# Engineering a nanobody against a DUF7716 protein

The target, a DUF7716 domain-containing protein from Burkholderiales, has this sequence: MNSLTVNSYYKIDDLIEIVKNKEDRDSIYMVYVPDGTDDLSVGMQVYVGDVPDFDEDDNEVFPDFVGNNGLEVGYRRDQFQDVIDLAYRQKPTVSIDEVVECLNHYAEYDDFLDLS

The starting nanobody is: QVQLVESGGGLVQAGGSLRLSCAASGSTLRKYRVGWYRQAPGKERELVAAINSVTLNTYYADSVKGRFTISRDNAKNTVYLQMNSLKPEDTAVYYCAAKRQSSKETYWGQGTQVTVSS

Predicted starting complex, target first:
Amino acid sequence: MNSLTVNSYYKIDDLIEIVKNKEDRDSIYMVYVPDGTDDLSVGMQVYVGDVPDFDEDDNEVFPDFVGNNGLEVGYRRDQFQDVIDLAYRQKPTVSIDEVVECLNHYAEYDDFLDLS
Amino acid sequence: QVQLVESGGGLVQAGGSLRLSCAASGSTLRKYRVGWYRQAPGKERELVAAINSVTLNTYYADSVKGRFTISRDNAKNTVYLQMNSLKPEDTAVYYCAAKRQSSKETYWGQGTQVTVSS
């Protein structure tokens, strides 16, 4: 079942639940965050939007909504899915706080946080 | 403000290899598109290779495709340019530049000389 609507704002907690339950897999998207966001926090709003286009020099060309609403890239769909799936595989009882920590670790280190 | 420092340039014979490094401080490069530019004396600065921020898609100028590889190590806050099969026409000062997504601000390093002898 696909419950993700592209071009919509989500509370990060709700988005994590959708991805955990694999209810996003029929959608192609990118996760955008407010400009200047270094770390996600529980309860934060993120934007699920279209993937960027590319110009002749392969510069990312972001959707107009992203530029017009003070948003920047956060995660590709595959990165977001992989971090969340691995977090729950490592620790089925993992909290939303801990999943957000995994996402932030990935963003800083380009690597997965070990929850053992 | 991000500060960029290039290293790894030098003198190399044609057919050789060099790896350039662009180390950043003051801010993480994760959300920056990073490019390597080069400028030979009397010529305009040209984009050689670039790596996008989160998508990690890469760009290469036709003159370097198959010979140069750009890569990013966010944990080290560093972008690399691996240059193989070097030719005398690759001789230039190489600069790294970082641009945050929709921003018009570009931050430049001071450059590193690459000289390829025949």
């Amino acid at each position: 079942m696909n419950s993700l609507t592209v071009n919509s704002y989500y509370k990060i907690d709700d988005l994590i639940e959708i991805v955990k339950n694999k209810e996003d897999r029929d959608s192609i998207y990118m996760v955008y965050v407010p400009d200047g966001t270094d770390d996600l926090s529980v309860g934060m709003q993120v934007y699920v939007g279209d993937v960027p286009d590319f110009d002749e020099d392969d510069n990312e060309v972001f959707p107009d909504f992203v530029g017009n609403n003070g948003l920047e890239v956060g995660y590709r769909r595959d990165q977001f899915q992989d971090v969340i799936d691995l977090a729950y595989r490592q620790k089925p009882t993992v909290s939303i706080d801990e999943v957000v920590e995994c996402l932030n670790h990935y963003a800083e280190y380009d690597d997965f946080l070990d929850l053992s | 403000q991000v500060q960029l420092v290039e290293s790894g340039g030098g003198l190399v014979q044609a057919g050789g290899s060099l790896r350039l490094s662009c180390a950043a401080s003051g801010s993480t490069l994760r959300k920056y598109r990073v490019g390597w530019y080069r400028q030979a004396p009397g010529k305009e600065r040209e984009l050689v290779a670039a790596i996008n921020s989160v998508t990690l898609n890469t760009y290469y100028a036709d003159s370097v495709k198959g010979r140069f590889t750009i890569s990013r190590d966010n944990a080290k806050n560093t972008v690399y340019l691996q240059m193989n099969s070097l030719k005398p026409e690759d001789t230039a000062v190489y600069y790294c530049a970082a641009k945050r997504q929709s921003s018009k601000e570009t931050y430049w390093g001071q450059g590193t000389q690459v000289t390829v002898s025949s």

The site is acidic, spanning the target's Asp35–Asp39 loop, the stretch from Phe54 to Phe62, the Leu71–Tyr75 strand with neighboring Arg76, and the region around Glu108. All three nanobody binding loops, CDR1 to CDR3, reach it. Residues are numbered sequentially along each chain, without an antibody numbering scheme.

All structures and outcomes are computed, and none has been confirmed experimentally. Each variant mutates the best nanobody so far, called the reference, and is compared with it.

## CDR1 and CDR2

In the modelled complex, the variant combining Arg30His and Asn52Val with Leu56Ile binds far less favorably than the starting design. No reliable pose emerges. In CDR1, Arg30 had hydrogen-bonded to the backbone of target Gly74 and Ala107; in CDR2, Asn52 had bonded to that of target Asp58. Histidine is shorter than arginine and valine has no polar group, but the mutations cannot be judged separately.

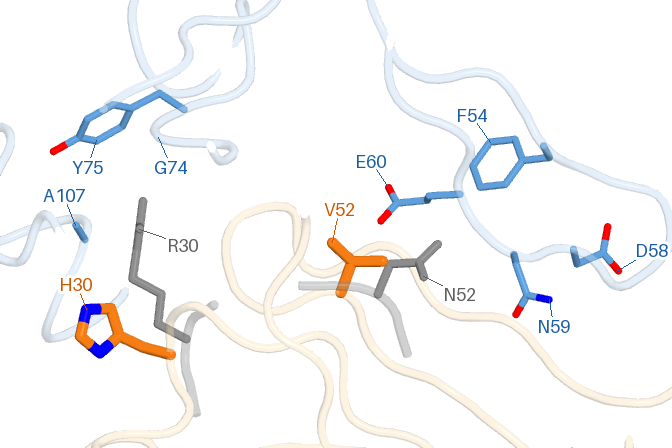
Arg30His and Asn52Val near target Asp58, Glu60, Gly74 and Ala107, with old side chains gray, new ones orange and target residues blue. The close-ups each come from a single predicted structure, whose polar contacts are dashed; only those that persist from model to model count as bonds in the text.

With Lys31Gly in place, predicted engagement is far worse, and the binder's position is uncertain. Lys31 forms a salt bridge with target Glu72 and a hydrogen bond to the target's Thr37 backbone. Glycine removes the side chain and loosens CDR1, and either could contribute.

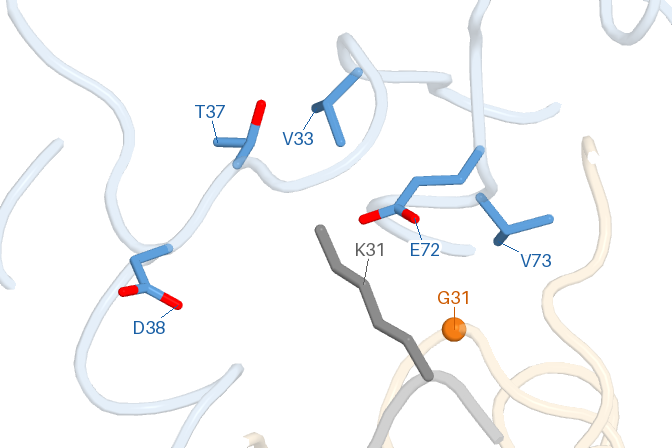
Lys31Gly near target Thr37, Glu72 and Val73.

Tyr59Arg is expected to bind about as tightly as the reference, and is not retained. Like the tyrosine, this CDR2 arginine rests against target Asp57, and it adds a salt bridge. An exposed ion pair may gain little over leaving both charges in water.

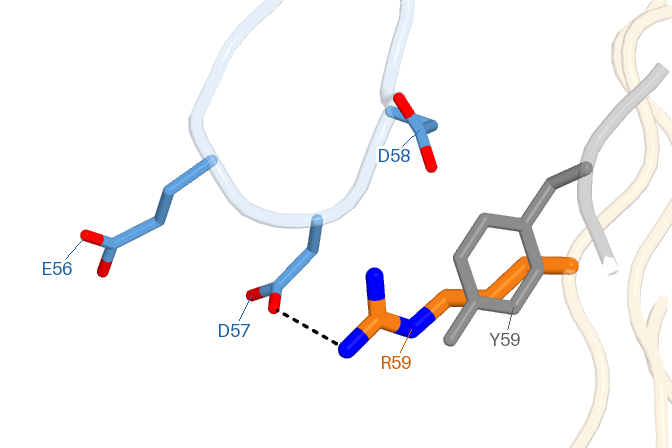
Tyr59Arg near target Asp57 and Asp58.

The Thr58His variant is modelled to bind less favorably, without a dependable pose. Binder Thr58 only grazes target Asp58, so direct contacts do not explain the decline.

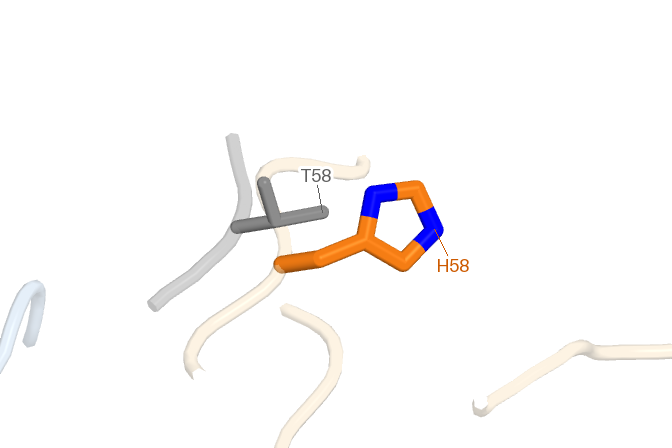
Thr58His, with no target residue close enough to be drawn.

With Tyr59Thr, the target is predicted to be engaged better, and this variant becomes the reference. Tyrosine lay against target Asp57; threonine instead contacts target Asp58 and hydrogen-bonds to its backbone. The pose shifts, and binder Arg30 exchanges its bond to target Gly74 for contacts with target Asp38, Asp39 and Glu108. A side chain shorter than tyrosine or arginine may allow this reseating.

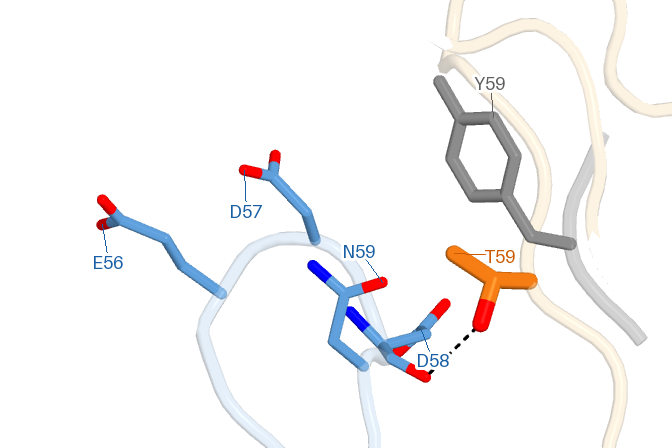
Tyr59Thr near target Asp57, Asp58 and Asn59.

Combining Lys31Asp and Leu56Gly with Asn57Arg gives a likely far looser binder whose pose is unresolved. Aspartate puts a negative charge where lysine paired with target Glu72. Repulsion is plausible, but the variant also replaces Asn57, which contacted target Phe54 and Glu60, and the peripheral Leu56.

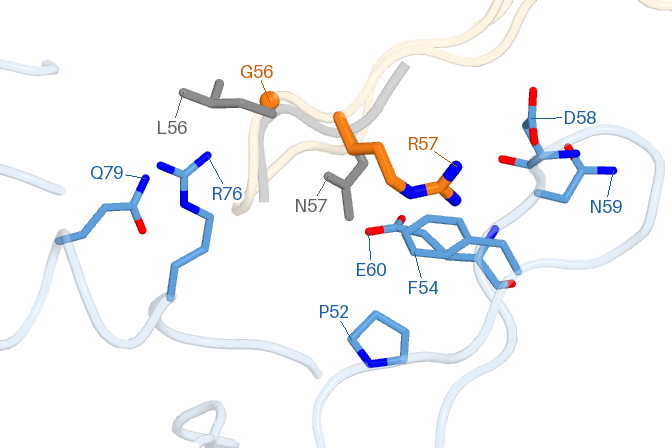
Asn57Arg and Leu56Gly, laid onto the reference pose near target Phe54, Glu60 and Arg76.

In the model, Arg30Lys binds less favorably than the reference. Arginine bonded to the backbone of target Asp38, paired with Asp39 and lay against Glu108. In a shifted pose, lysine bonds only to the target's Ala107 backbone. The charge is conserved, so in this setting arginine's reach and broader hydrogen-bonding group may matter.

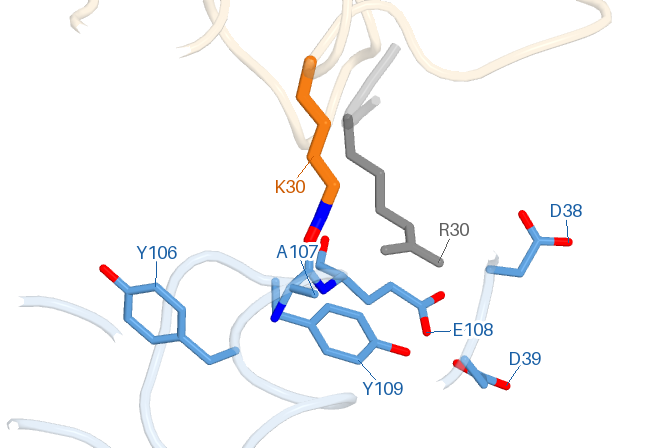
Arg30Lys near target Asp38, Asp39, Ala107 and Glu108.

## Around target Glu72 and Glu60

With Ser102Lys in CDR3, computed engagement is far worse. Serine sits against target Asp35 and hydrogen-bonds to target Glu72. Lysine gains a salt bridge to the former and a bond to the target's Leu71 backbone, but loses the Glu72 bond, while binder Gln101 leaves target Phe62. A compact hydroxyl apparently suits this spot better than added charge.

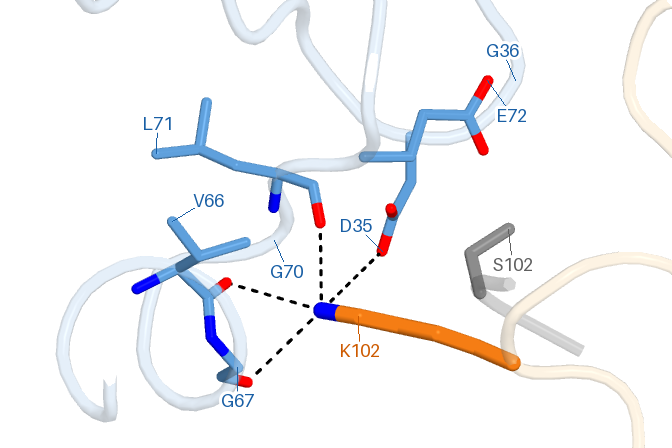
Ser102Lys near target Asp35, Leu71 and Glu72.

Asn57Gly is expected to be far looser. This CDR2 asparagine touched target Phe54 and hydrogen-bonded to target Glu60, whereas glycine holds no lasting contact. The pose moves, breaking the bond from binder Asn52 to target Glu60 and the salt bridge from binder Arg30 to target Asp39. Asn57 may therefore help position the wider interface.

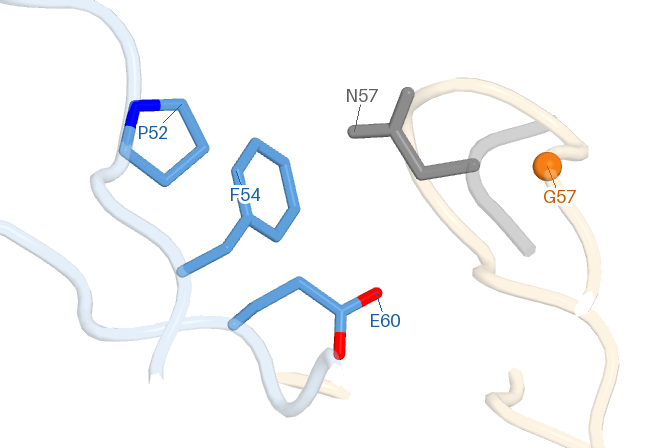
Asn57Gly near target Phe54 and Glu60.

The variant carrying Leu56Tyr and Arg100Lys with Gln101Leu is modelled to bind far less favorably, and cannot be placed reliably. In CDR3, Arg100 paired with target Asp38 and Glu72, and Gln101 bonded to the target's Val73 backbone. Lysine offers fewer hydrogen-bond donors and leucine's side chain none, though neither effect is isolated from the other or from the larger residue at 56.

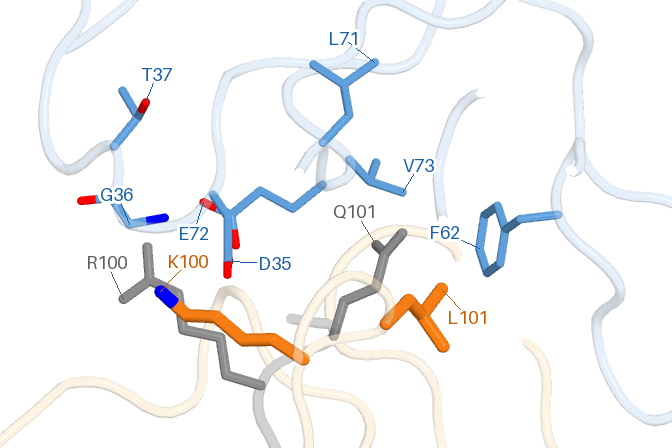
Arg100Lys and Gln101Leu near target Thr37, Phe62, Glu72 and Val73.

## Around target Glu108, Asp35 and Arg76

With Thr28Arg and Arg30Lys alongside Ser53Leu, predicted engagement improves, and all three enter the reference. CDR1's Thr28 had no persistent contact, but arginine forms a salt bridge with target Glu108. Lys30 now pairs with both target Asp39 and Glu108, while binder position 53 has no stable partner before or after. Since Arg30Lys alone was unfavorable, its effect seems to depend on its companions. The new ion pairs may explain the gain, although no single mutation can be credited.

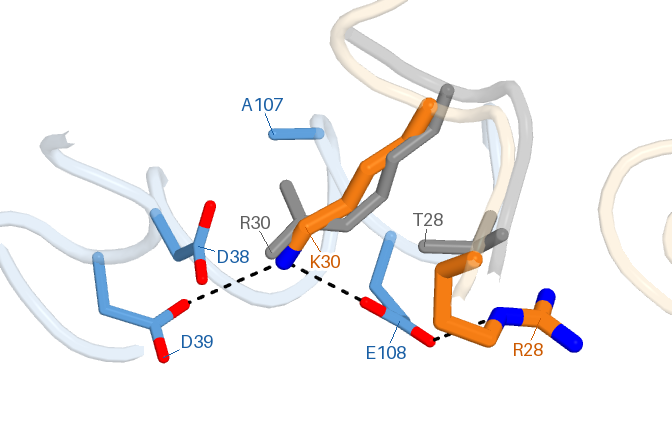
Arg30Lys and Thr28Arg near target Asp38, Asp39 and Glu108.

Ser102Val likely gives a far looser binder. Valine still touches target Asp35 but cannot hydrogen-bond to target Glu72, and binder Lys31 also loses its salt bridge to that glutamate. Both valine and lysine at 102 forfeit the serine's bond, suggesting that it helps organize this region.

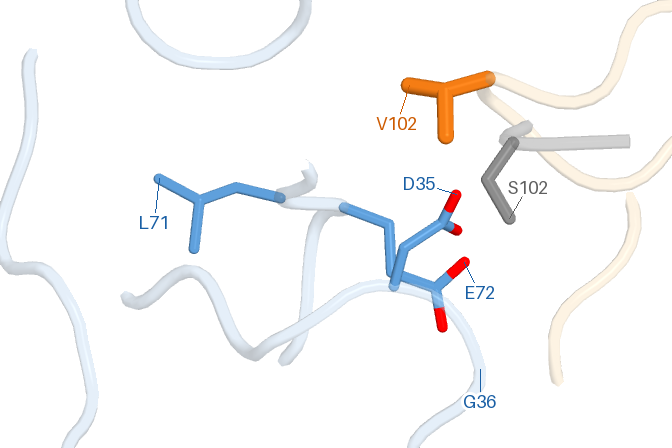
Ser102Val near target Asp35 and Glu72.

In the modelled complex, the variant with Lys31Thr, Leu56Ile and Ser102Gly binds far less favorably and has no well-defined pose. The Leu56 change is conservative, but the other two each remove a partner of target Glu72. Their joint loss is a plausible cause.

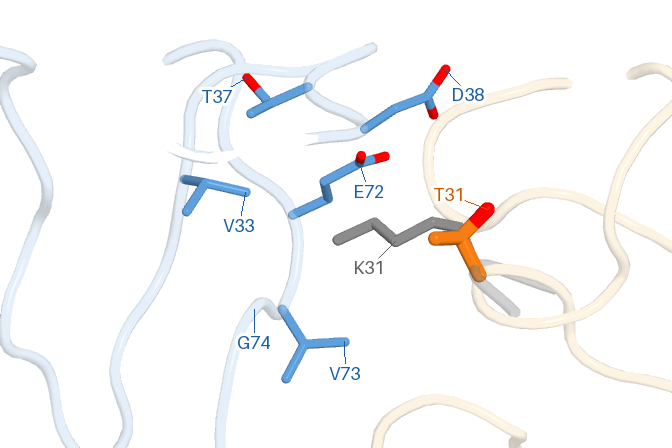
Lys31Thr, laid onto the reference pose near target Glu72 and Val73.

With Leu56Asp, the target is predicted to be engaged better, and the mutation joins the reference. Leucine in CDR2 only brushed target Arg76 and Gln79; aspartate forms a salt bridge with that arginine. This apparently outweighs the nearby negative charge of target Asp110 and the lost contact between binder Thr55 and target Arg76. Even an acidic surface can offer a local partner for an acid.

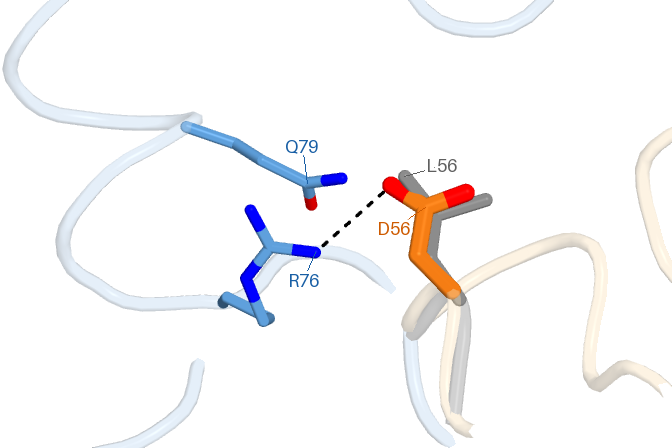
Leu56Asp near target Arg76 and Gln79.

## The Glu72–Val73 strand and the Asp38 loop

The combination of Lys31Ser, Val54Leu and Thr59Ile is expected to be far looser, with an uncertain pose. Serine cannot replace lysine's salt bridge to target Glu72. Larger side chains also replace Val54, which lay on target Val73 and Gly74, and Thr59, which lay on target Asp58 and Asn59. Lost charge and crowding cannot be distinguished here.

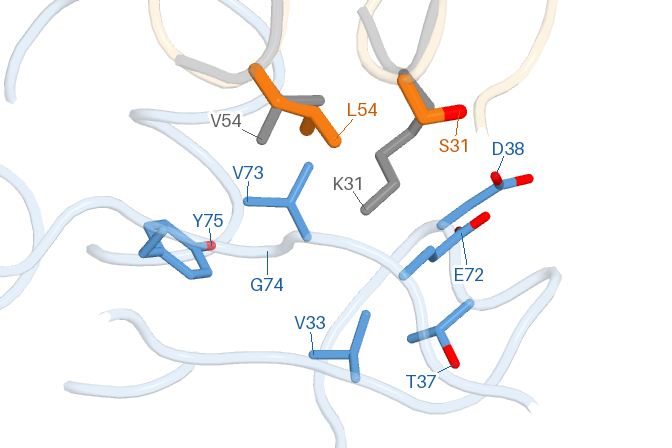
Lys31Ser and Val54Leu, laid onto the reference pose near target Glu72, Val73 and Gly74.

The variant with Lys31Pro, Asn57Glu and Arg100His is modelled to bind far less favorably, and no convincing pose results. It removes both positive partners of target Glu72 and puts an acid where Asn57 touched target Glu60. Each change could work against binding.

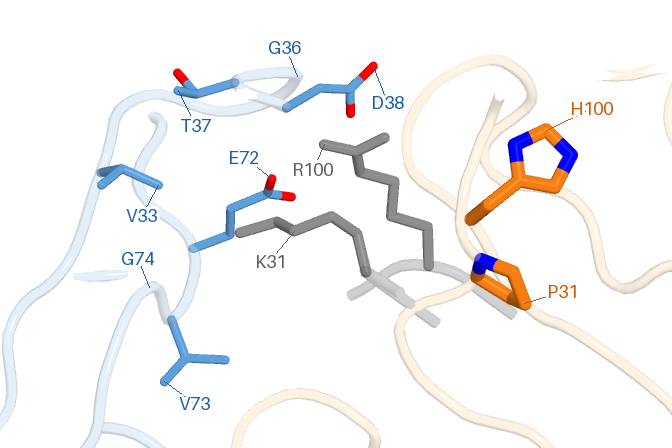
Arg100His and Lys31Pro, laid onto the reference pose near target Thr37, Asp38 and Glu72.

With Arg100His alone, predicted engagement is also far worse. Arginine lay on target Gly36, bonded to the Thr37 backbone and bridged Asp38 and Glu72. Histidine, shorter and mostly neutral, only skims target Glu72. Binder Lys30 picks up a salt bridge to target Asp38, apparently without making up the loss.

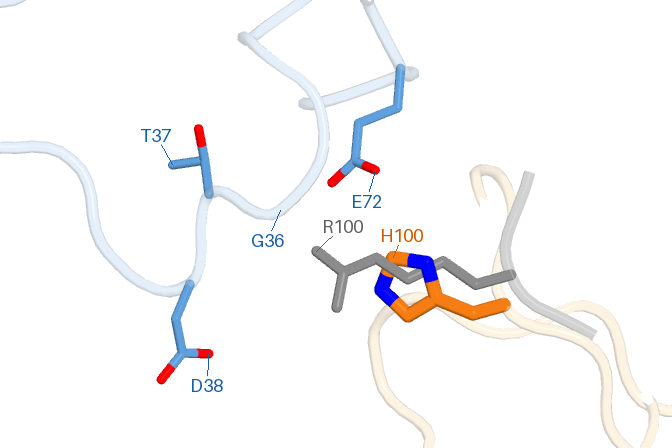
Arg100His near target Gly36, Thr37, Asp38 and Glu72.

Arg100Tyr is likewise expected to be far looser. Tyrosine contacts and hydrogen-bonds to target Glu72, but supplies neither salt bridge and loses the hold on the target's Gly36–Asp38 loop. Together with the histidine result, this suggests a need for a long, positive side chain that spans both acids.

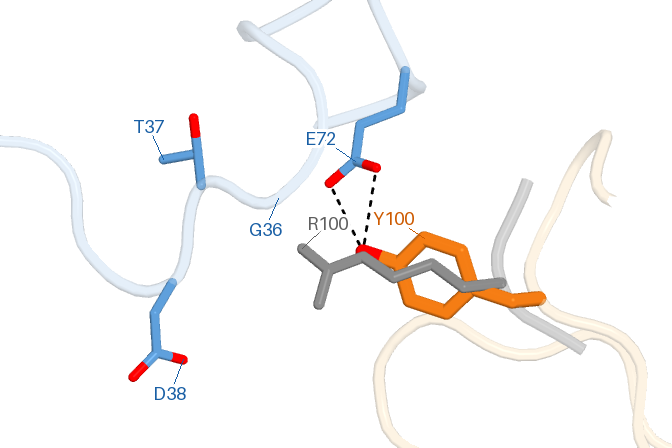
Arg100Tyr near target Gly36, Thr37, Asp38 and Glu72.

In the model, Arg28Gln and Lys31Tyr with Thr55Val bind far less favorably, leaving the pose in doubt. The first two remove the charges that paired with target Glu108 and Glu72. Valine resembles Thr55 in shape and might still fit against target Met30 and Val73, but lacks a hydroxyl for target Glu60. Their separate contributions are unknown.

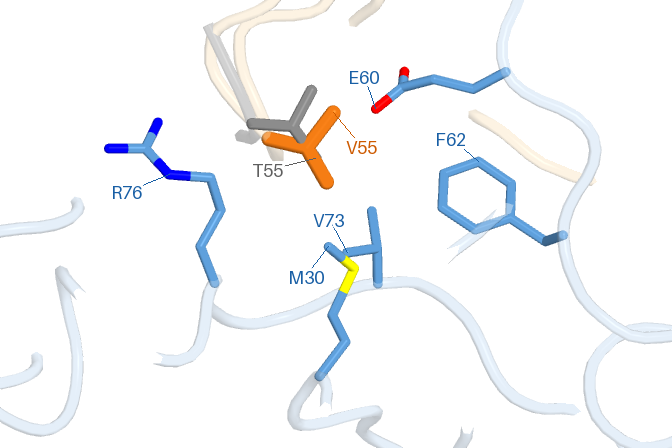
Thr55Val, laid onto the reference pose near target Met30, Glu60 and Val73.

## The assembled interface

The best design carries Thr28Arg, Arg30Lys, Ser53Leu, Leu56Asp and Tyr59Thr. It has a confidently modelled interface and is predicted to bind far more favorably than the starting nanobody.

Its sequence is: QVQLVESGGGLVQAGGSLRLSCAASGSRLKKYRVGWYRQAPGKERELVAAINLVTDNTTYADSVKGRFTISRDNAKNTVYLQMNSLKPEDTAVYYCAAKRQSSKETYWGQGTQVTVSS

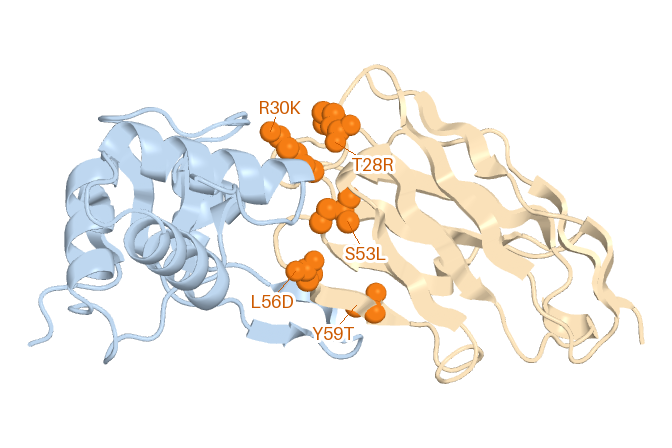
The whole final complex, with the target pale blue, the binder pale orange and side chains that differ from the start as orange spheres.

The predictions favor a binder that surrounds target Glu72 with Lys31, Arg100 and the small hydroxyl of Ser102, with Arg100 also reaching target Asp38. Every variant altering one of these three is predicted to bind far less well. Beside them, binder Gln101 contacts target Phe62 and the Val73 backbone.

In CDR1, the favored design presents positive side chains at 28 and 30 to target Glu108 and Asp39, with lysine at 30 supported only in combination. In CDR2, the predictions favor a short threonine at 59, asparagine at 57 beside target Glu60, and aspartate at 56 facing target Arg76. Binder Asn52 and Thr55 hydrogen-bond to target Glu60, Val54 covers target Val73, and framework Arg72 pairs with target Asp110, although none of these is tested alone.

The changes to avoid, by these predictions, are removing the charge at binder positions 31 or 100, replacing the hydroxyl at 102, trimming 57 to glycine and placing histidine at 58. Extra positive charge is not sufficient: new salt bridges at 59 and 102 bring no predicted gain. Charge appears to help where it reaches a partner while preserving the surrounding hydrogen bonds.